# Fitting an antibody Fv to a charged site on a Haladaptatus DUF7344 protein

How do you grip a surface crowded with charges that water already solvates well? That is the problem at this site on the DUF7344 domain-containing protein from Haladaptatus, where acidic and basic side chains mingle across a helical stretch, short strands and a loop. All structures and binding effects here are computed predictions, not measurements.

Target sequence: MSSDSTDLPRTGTNSIGSDDLDTLMELLADHRRRYALYYLRKQESEVEIDELASRIAEWDSDDRERILTELRHKHLPKMEEVGIIERDGDEVRREDTNDPIDRYLDIAGEVEKLP

Starting Fv: VH: EVQLVQSGPELKKPGASVKVSCKASGYTFTKYLINWVRQAPGQGLEWMGWIDTKKGKPTYADDFKGRFVFSLDTSVSTAYLQISSLKAEDTAVYYCERENGGGNWGQGTLVTVSS VL: DIQVTQSPSSLSASVGDRVTITCITSTDVSDLINWYQQKPGKVPKLLISGASDLQPGVPSRFSGSGSGTDFTLTISSLQPEDVATYYCLQLSALISTFGQGTKVEIK

A model of the two together, with the target as the first chain:
């Protein structure tokens, strides 16, 4: 990446928590975290973590049990720490932020040919 | 700050029941699951299961299906572990732990089952 | 059934020694292993998540490594405050499984 824009994603709120682009790019560097976000941004309400795992398994063509384990113990905690999602019991939803993360997800989604 | 405060020690006879409480504070109780962990005297840790604090749905490890019941009272941000038909082998310290808490464990409740 | 075997069950070392504790799982669990420290009379404390991710506030002498089935917790220079029992936890979708524990003492 030879240049960065002065419009680099900076949280419009402290809920994103992260102070630089490196944190956002690290979050997006895992395809299962991206897949989770592609699905969650289309939902108007909380999603069961089991449902999220099933959806990712369809796109990733991988073992649902393994994906569910990774979501519970690895991905959702990381995404919540950054402020992109919020837990609500055994459910999760995307936080509505002014952060332009959706612009990065749009580009990534075009590249991976996912919705 | 996140705190989980458990009820005090219990001395019971075989065949009795006990109910251990775990009162949470410092966060929205229904946001995160509560895990239960057992440690018999001089022994290692055993993961017993968890309860969905929004819906009240418990999940149990195989060894804890039956006599062990997880429950909630969300009006006082409290999770409960009830053990029925107590046996001497149930003598242990019982911990509650908040999902994604990074070390937010209750202080433990010693349950002693003795003739 | 998933089995988690931790070794040794106990060890005694001098201050400054390098201490190594191993955890072996019966199936490939990728990096889905946590390490806990439980000091005598205290509640367990998470040291390392995801096999190698050191938790905030944990001294840098602690490190974790491994992937798949073989995992290691290392204390590069044992200190008196490290007297504890250490547990690995194999993470699972429903119920996770602790290793048997390793008791570490100063000789």

Numbering runs sequentially along each chain. Binder residues carry a VH or VL label, and unlabelled residues belong to the target.

## The Asp90 loop and the helix around Thr69

The first trial makes VH L33N in CDR-H1, replacing a leucine that rests against Gly89 and Asp90. The binder is predicted to attach less firmly, so the starting design remains the current lead. Asparagine hydrogen-bonds to Asp90, but that apparently does not repay the lost packing.

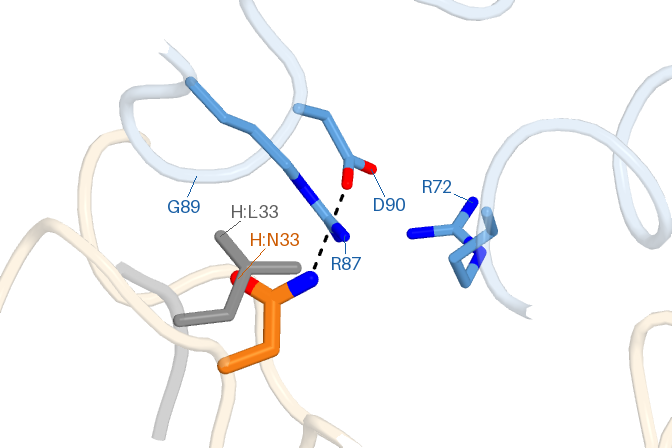
VH L33N, with the old side chain in gray, the new one in orange, and target Arg72, Arg87, Gly89 and Asp90 in blue. Here and below, any dashes link polar atoms that lie close in one sampled model; the text follows the consensus of the predictions, so the two can differ.

Next is VL A93T in CDR-L3, where alanine nestles against Glu65, Leu68 and Thr69 while its backbone hydrogen-bonds to Thr69 and Arg72. A large impairment of predicted binding follows. The variant has no reliable pose, though a branched side chain may be too bulky this close to the helix.

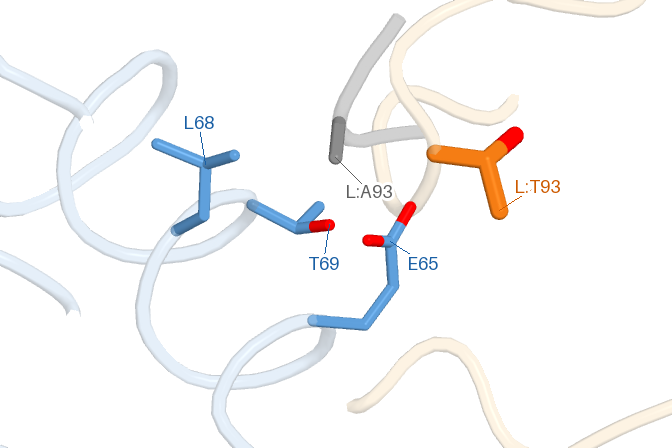
VL A93T, overlaid on the earlier design's pose, beside target Glu65, Leu68 and Thr69.

VH L33Y returns to the leucine lying on Gly89 and Asp90. This binder is predicted to outbind the current lead and takes its place. Tyrosine packs against Arg72 and Asp90 and hydrogen-bonds to the latter, probably succeeding because it offers both a polar tip and a broad surface. Elsewhere, VH Trp50 reaches His73, and salt bridges join VL Asp28 to Arg66 and VL Asp53 to Lys78.

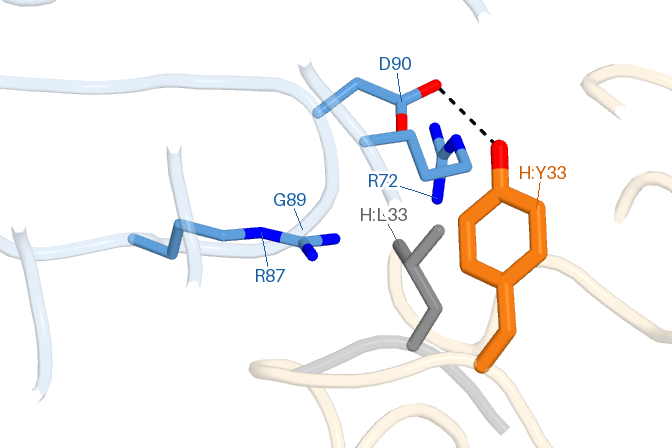
VH L33Y beside target Arg72, Arg87, Gly89 and Asp90.

VH Y33N with VH E99D replaces that tyrosine and shortens the CDR-H3 glutamate that pairs with Arg72 and Arg87. Predicted binding deteriorates sharply, and no dependable pose emerges. Losing the ring probably hurts, and aspartate may fall short of the arginines, but the effects cannot be separated.

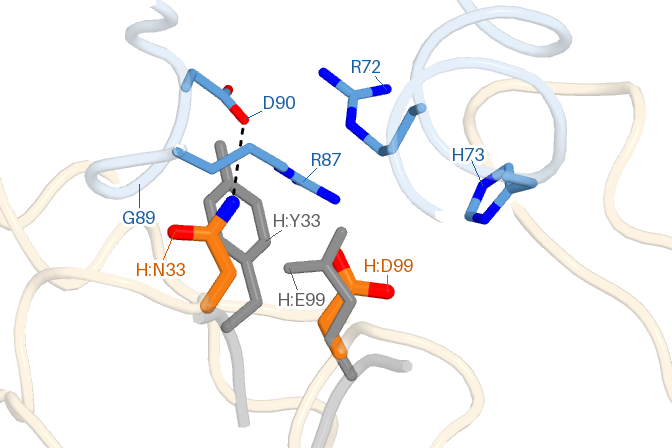
VH Y33N and VH E99D among target Arg72, His73, Arg87, Gly89 and Asp90.

Another trial combines VH K31W and VL L94Y. The lysine shares a backbone hydrogen bond with Gly89, while the CDR-L3 leucine only grazes Glu65. Introducing both aromatics greatly decreases computed affinity. Crowding is plausible, but there is no trustworthy pose to show where.

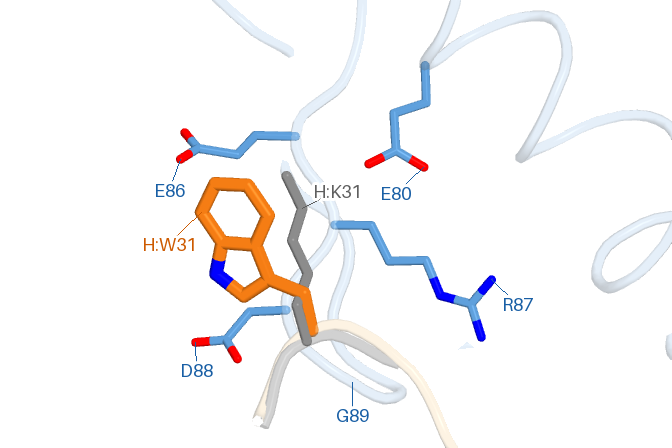
VH K31W near target Glu80, Glu86, Arg87, Asp88 and Gly89.

VL S30F enlarges a CDR-L1 serine that brushes Arg66 and Glu70. Carrying it, the binder is expected to hold less firmly. The ring settles against Arg66 while the VL Asp28 salt bridge to that arginine disappears, which looks like a poor exchange.

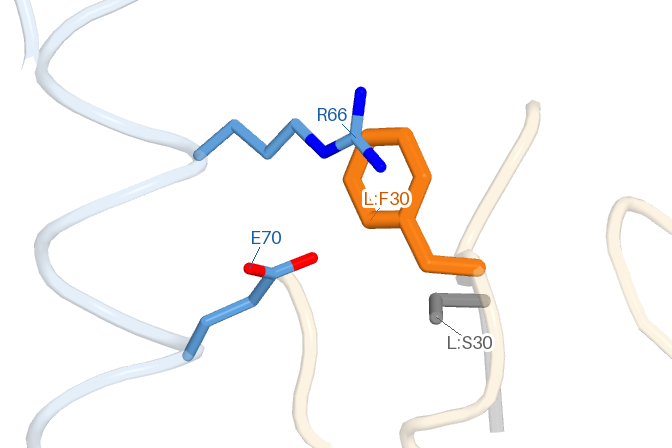
VL S30F beside target Arg66 and Glu70.

## The patch around Pro77, Glu80 and Arg87

VH N100D puts a charge on a CDR-H3 residue that leans on Pro77. The predicted consequence is severely impaired binding, with no reliable pose. Since the shape hardly changes, the likely cause is an acid placed against a nonpolar ring and near Glu80.

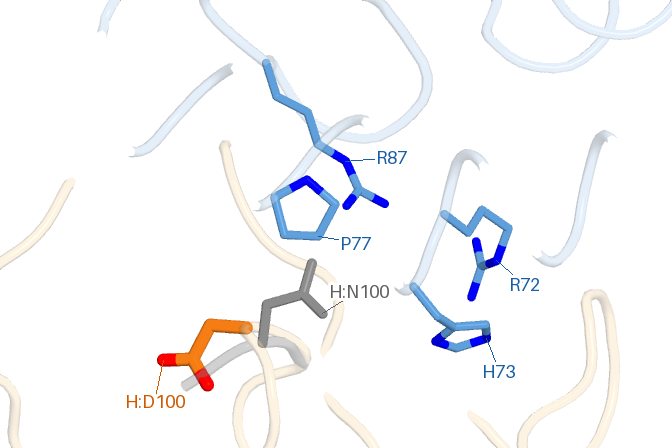
VH N100D near target Arg72, His73, Pro77 and Arg87.

VH N100W replaces the same asparagine on Pro77. The variant outbinds the current lead in the prediction, and the replacement is kept alongside VH Tyr33. Tryptophan spreads over Leu76, Pro77, Glu80 and Arg87 and hydrogen-bonds to the Arg72 backbone. The indole seems well suited to covering nonpolar surface, including the carbon stems of charged residues, while satisfying its own NH.

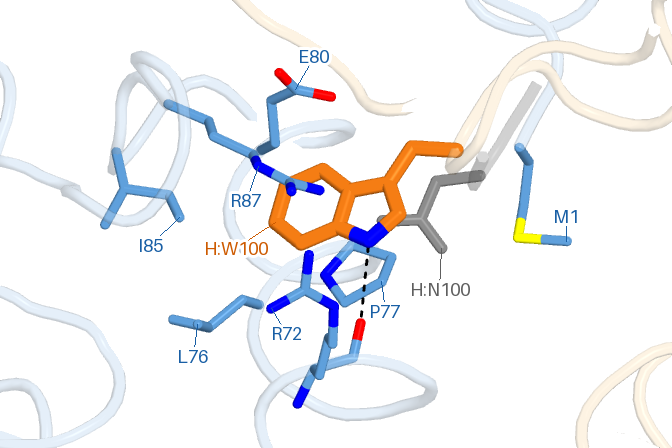
VH N100W, with the old binder overlaid on the new pose, among target Arg72, Leu76, Pro77, Glu80, Ile85 and Arg87.

VH Y32S removes a CDR-H1 ring that lies against Glu80 and Arg87 and hydrogen-bonds to Glu80. Modelled binding deteriorates greatly. Serine makes no lasting contact, suggesting that a hydroxyl is of little use here without the ring that positions it.

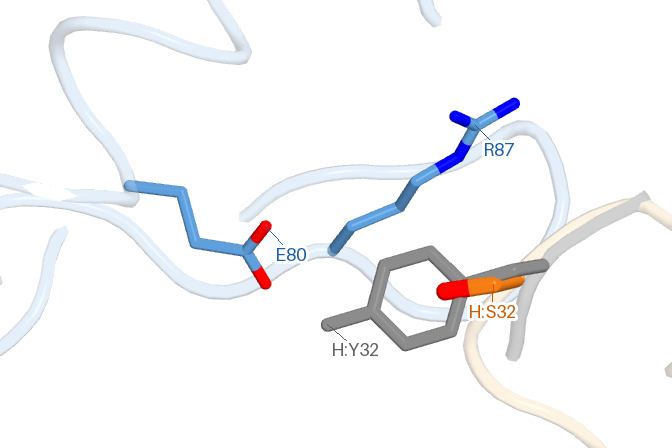
VH Y32S beside target Glu80 and Arg87.

VH W100M comes with VL P56H, changing the tryptophan on the Pro77 patch and a CDR-L2 proline with no stable target contact. The pair decreases predicted affinity steeply. Methionine keeps only Pro77 and Arg87 and loses the hydrogen bond, while histidine stays off the target. The missing indole is the likelier cause, though it is not tested alone.

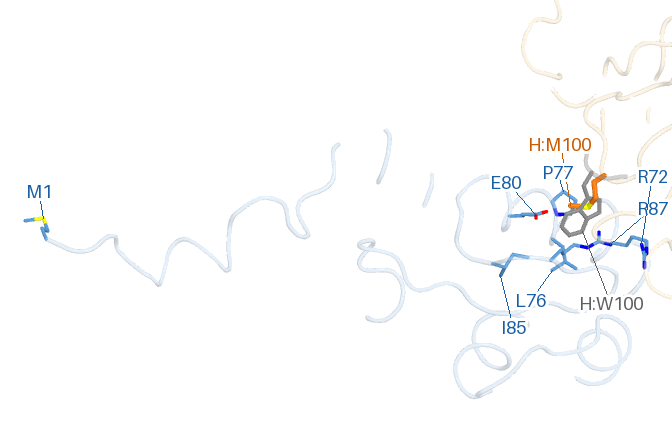
VH W100M among target Arg72, Leu76, Pro77, Glu80, Ile85 and Arg87.

## CDR-H1, CDR-L1 and the rim of the site

VH Y33N with VL D28L replaces the tyrosine on Arg72 and Asp90 and the CDR-L1 aspartate paired with Arg66. This binder is predicted to attach less firmly. Asparagine only skims the target, leucine finds no steady partner, and VH Trp50 loses Arg72 and His73. Either replacement could contribute.

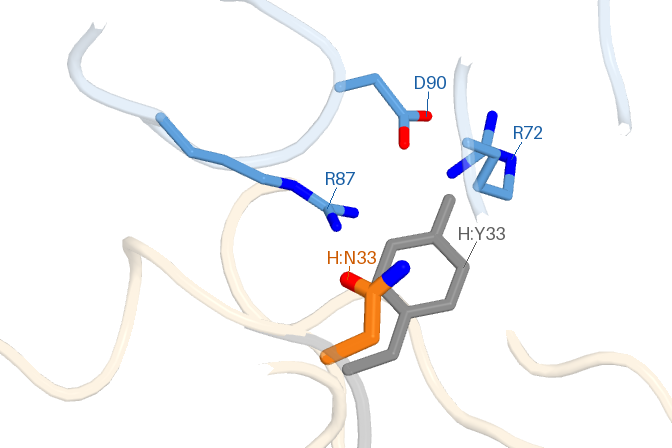
VH Y33N beside target Arg72, Arg87 and Asp90.

The next trial pairs VH K31N with VL S30D. In the current lead, the lysine forms a salt bridge with Glu86, touches Asp88 and bonds backbone to backbone with Gly89, while the serine hydrogen-bonds to Glu70. Essentially no net effect on binding is predicted, and neither replacement is kept. Asparagine trades the salt bridge for hydrogen bonds to Arg87, and aspartate meets Arg66 but sits near the like-charged Glu70. Gains and losses may cancel.

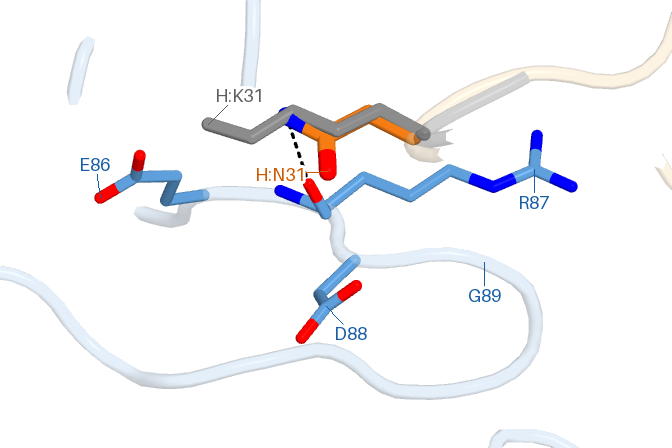
VH K31N beside target Glu86, Arg87, Asp88 and Gly89.

VH G102L and VL S92D alter a CDR-H3 glycine without a steady target contact and a CDR-L3 serine whose backbone bonds to Thr69. The variant is predicted to underperform the current lead by a wide margin. Its pose is too uncertain for contacts to explain why.

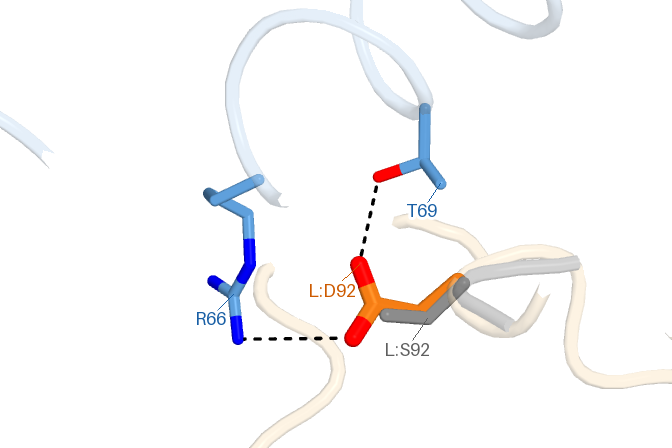
VL S92D near target Arg66 and Thr69.

VH Y32G strips away the side chain that engages Glu80 and Arg87. Binding is expected to deteriorate severely. The pose shifts, glycine scarcely reaches Arg87 and Gly89, and neighbouring VH Lys31 and VH Tyr33 lose their hydrogen bonds to Gly89 and Asp90. As with serine, the missing ring seems to be the problem.

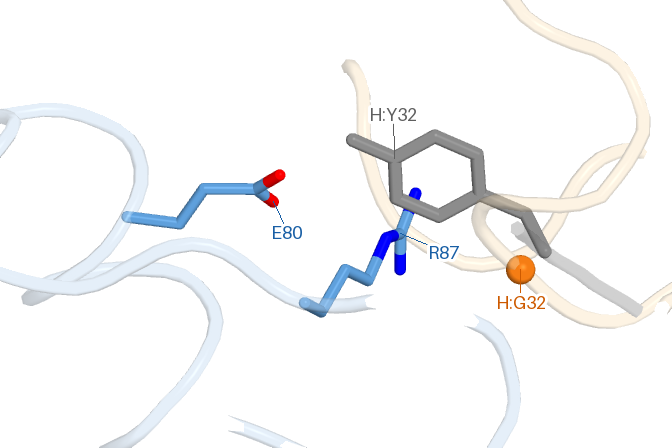
VH Y32G beside target Glu80 and Arg87.

VL S30G with VL L32V trims CDR-L1, where the serine bonds to Glu70 and the leucine rests on Thr69 and Glu70. Introducing the pair increases computed affinity, and both are carried forward. Glycine makes only glancing contact, while valine keeps the leucine's partners and adds His73. VL Ala93 also regains Leu68, and VH Trp100 packs against Arg72. Smaller residues may let the helix seat more closely, but neither replacement can claim the credit alone.

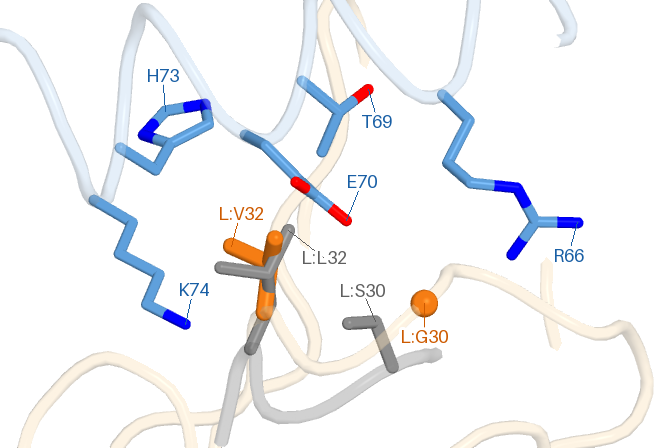
VL L32V and VL S30G along target Arg66, Thr69, Glu70, His73 and Lys74.

VH Y33T again replaces the tyrosine spanning Arg72 and Asp90. The binder is modelled as holding less firmly. Threonine just brushes Arg72 and Arg87, while VH Trp50 loses His73 and VH Trp100 loses its packing against Arg72. Like asparagine, it appears too short to fill this space.

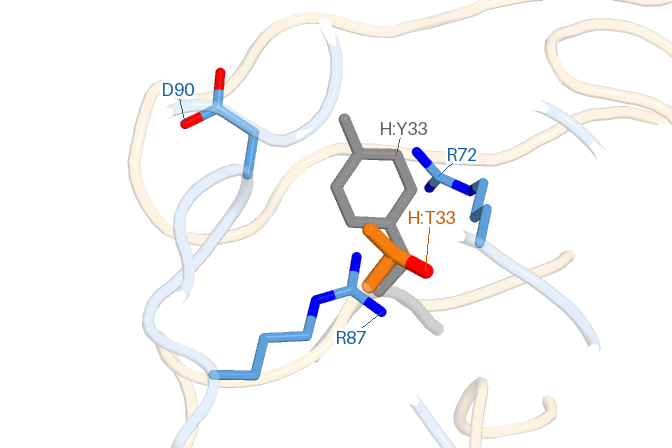
VH Y33T beside target Arg72, Arg87 and Asp90.

VH G102K gives a long basic side chain to the CDR-H3 glycine that has no regular partner. Predicted binding is about the same, and the current lead stays. Lysine touches Glu81 without forming a salt bridge, so there seems to be room here but little gain from that contact.

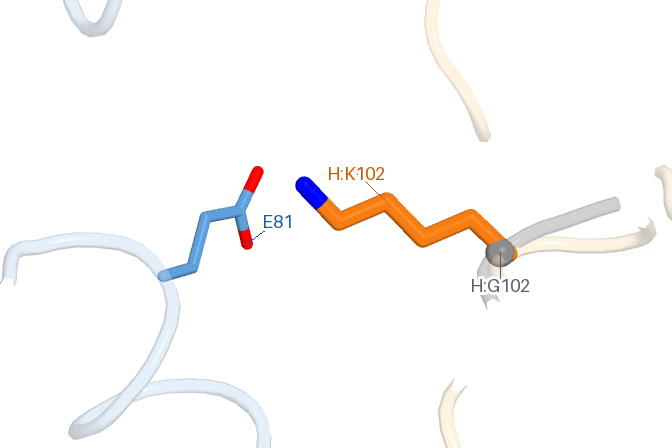
VH G102K beside target Glu81.

VH Y32R with VL D31S replaces the tyrosine on Glu80 and Arg87 and a CDR-L1 aspartate that pairs with Lys74 close to Glu70. The variant falls far below the current lead in predicted binding. Arginine forms a salt bridge with Glu80 and bonds to the Arg87 backbone, but also brings its positive charge near that of Arg87. Serine retains only a hydrogen bond to Lys74. Repulsion, lost ring packing and the lost Lys74 salt bridge could all contribute.

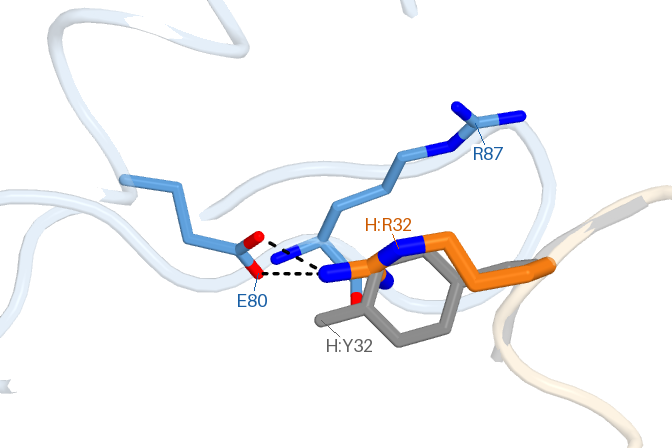
VH Y32R beside target Glu80 and Arg87.

## The interface as a whole

The best design carries VH L33Y, VH N100W, VL S30G and VL L32V, and is predicted to bind far better than the starting Fv.

Final sequence: VH: EVQLVQSGPELKKPGASVKVSCKASGYTFTKYYINWVRQAPGQGLEWMGWIDTKKGKPTYADDFKGRFVFSLDTSVSTAYLQISSLKAEDTAVYYCEREWGGGNWGQGTLVTVSS VL: DIQVTQSPSSLSASVGDRVTITCITSTDVGDVINWYQQKPGKVPKLLISGASDLQPGVPSRFSGSGSGTDFTLTISSLQPEDVATYYCLQLSALISTFGQGTKVEIK

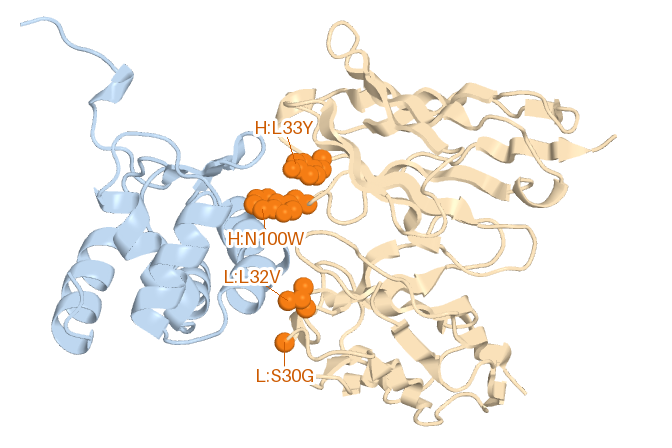
The final complex, with the target in pale blue, the binder in pale orange, and side chains that differ from the start as orange spheres.

At the centre of this site, the predictions favor aromatic side chains that both pack and donate a hydrogen bond. VH Tyr32 covers Glu80 and Arg87, VH Tyr33 spans Arg72 and Asp90, and VH Trp100 lies across Leu76, Pro77 and Ile85 while bonding to the Arg72 backbone. VH Trp50 adds packing against Arg72 and His73.

Along the helix, they favor compact residues: VL Gly30 and VL Val32 as a pair, and VL Ala93. The preferred design also keeps complementary charges, with VH Glu99 facing Arg72 and Arg87, VH Lys31, VH Lys54 and VH Lys55 facing Glu86, Asp88 and Asp90, and VL Asp28, VL Asp31 and VL Asp53 facing Arg66, Lys74 and Lys78. None of those charges is tested by a single replacement.

The predictions argue against small side chains at VH 32 and VH 33, an acid at VH 100, a large ring at VL 30 and branching at VL 93. Across these trials, a new polar contact tends to be favored when packing comes with it, and disfavored when packing is given up to make it.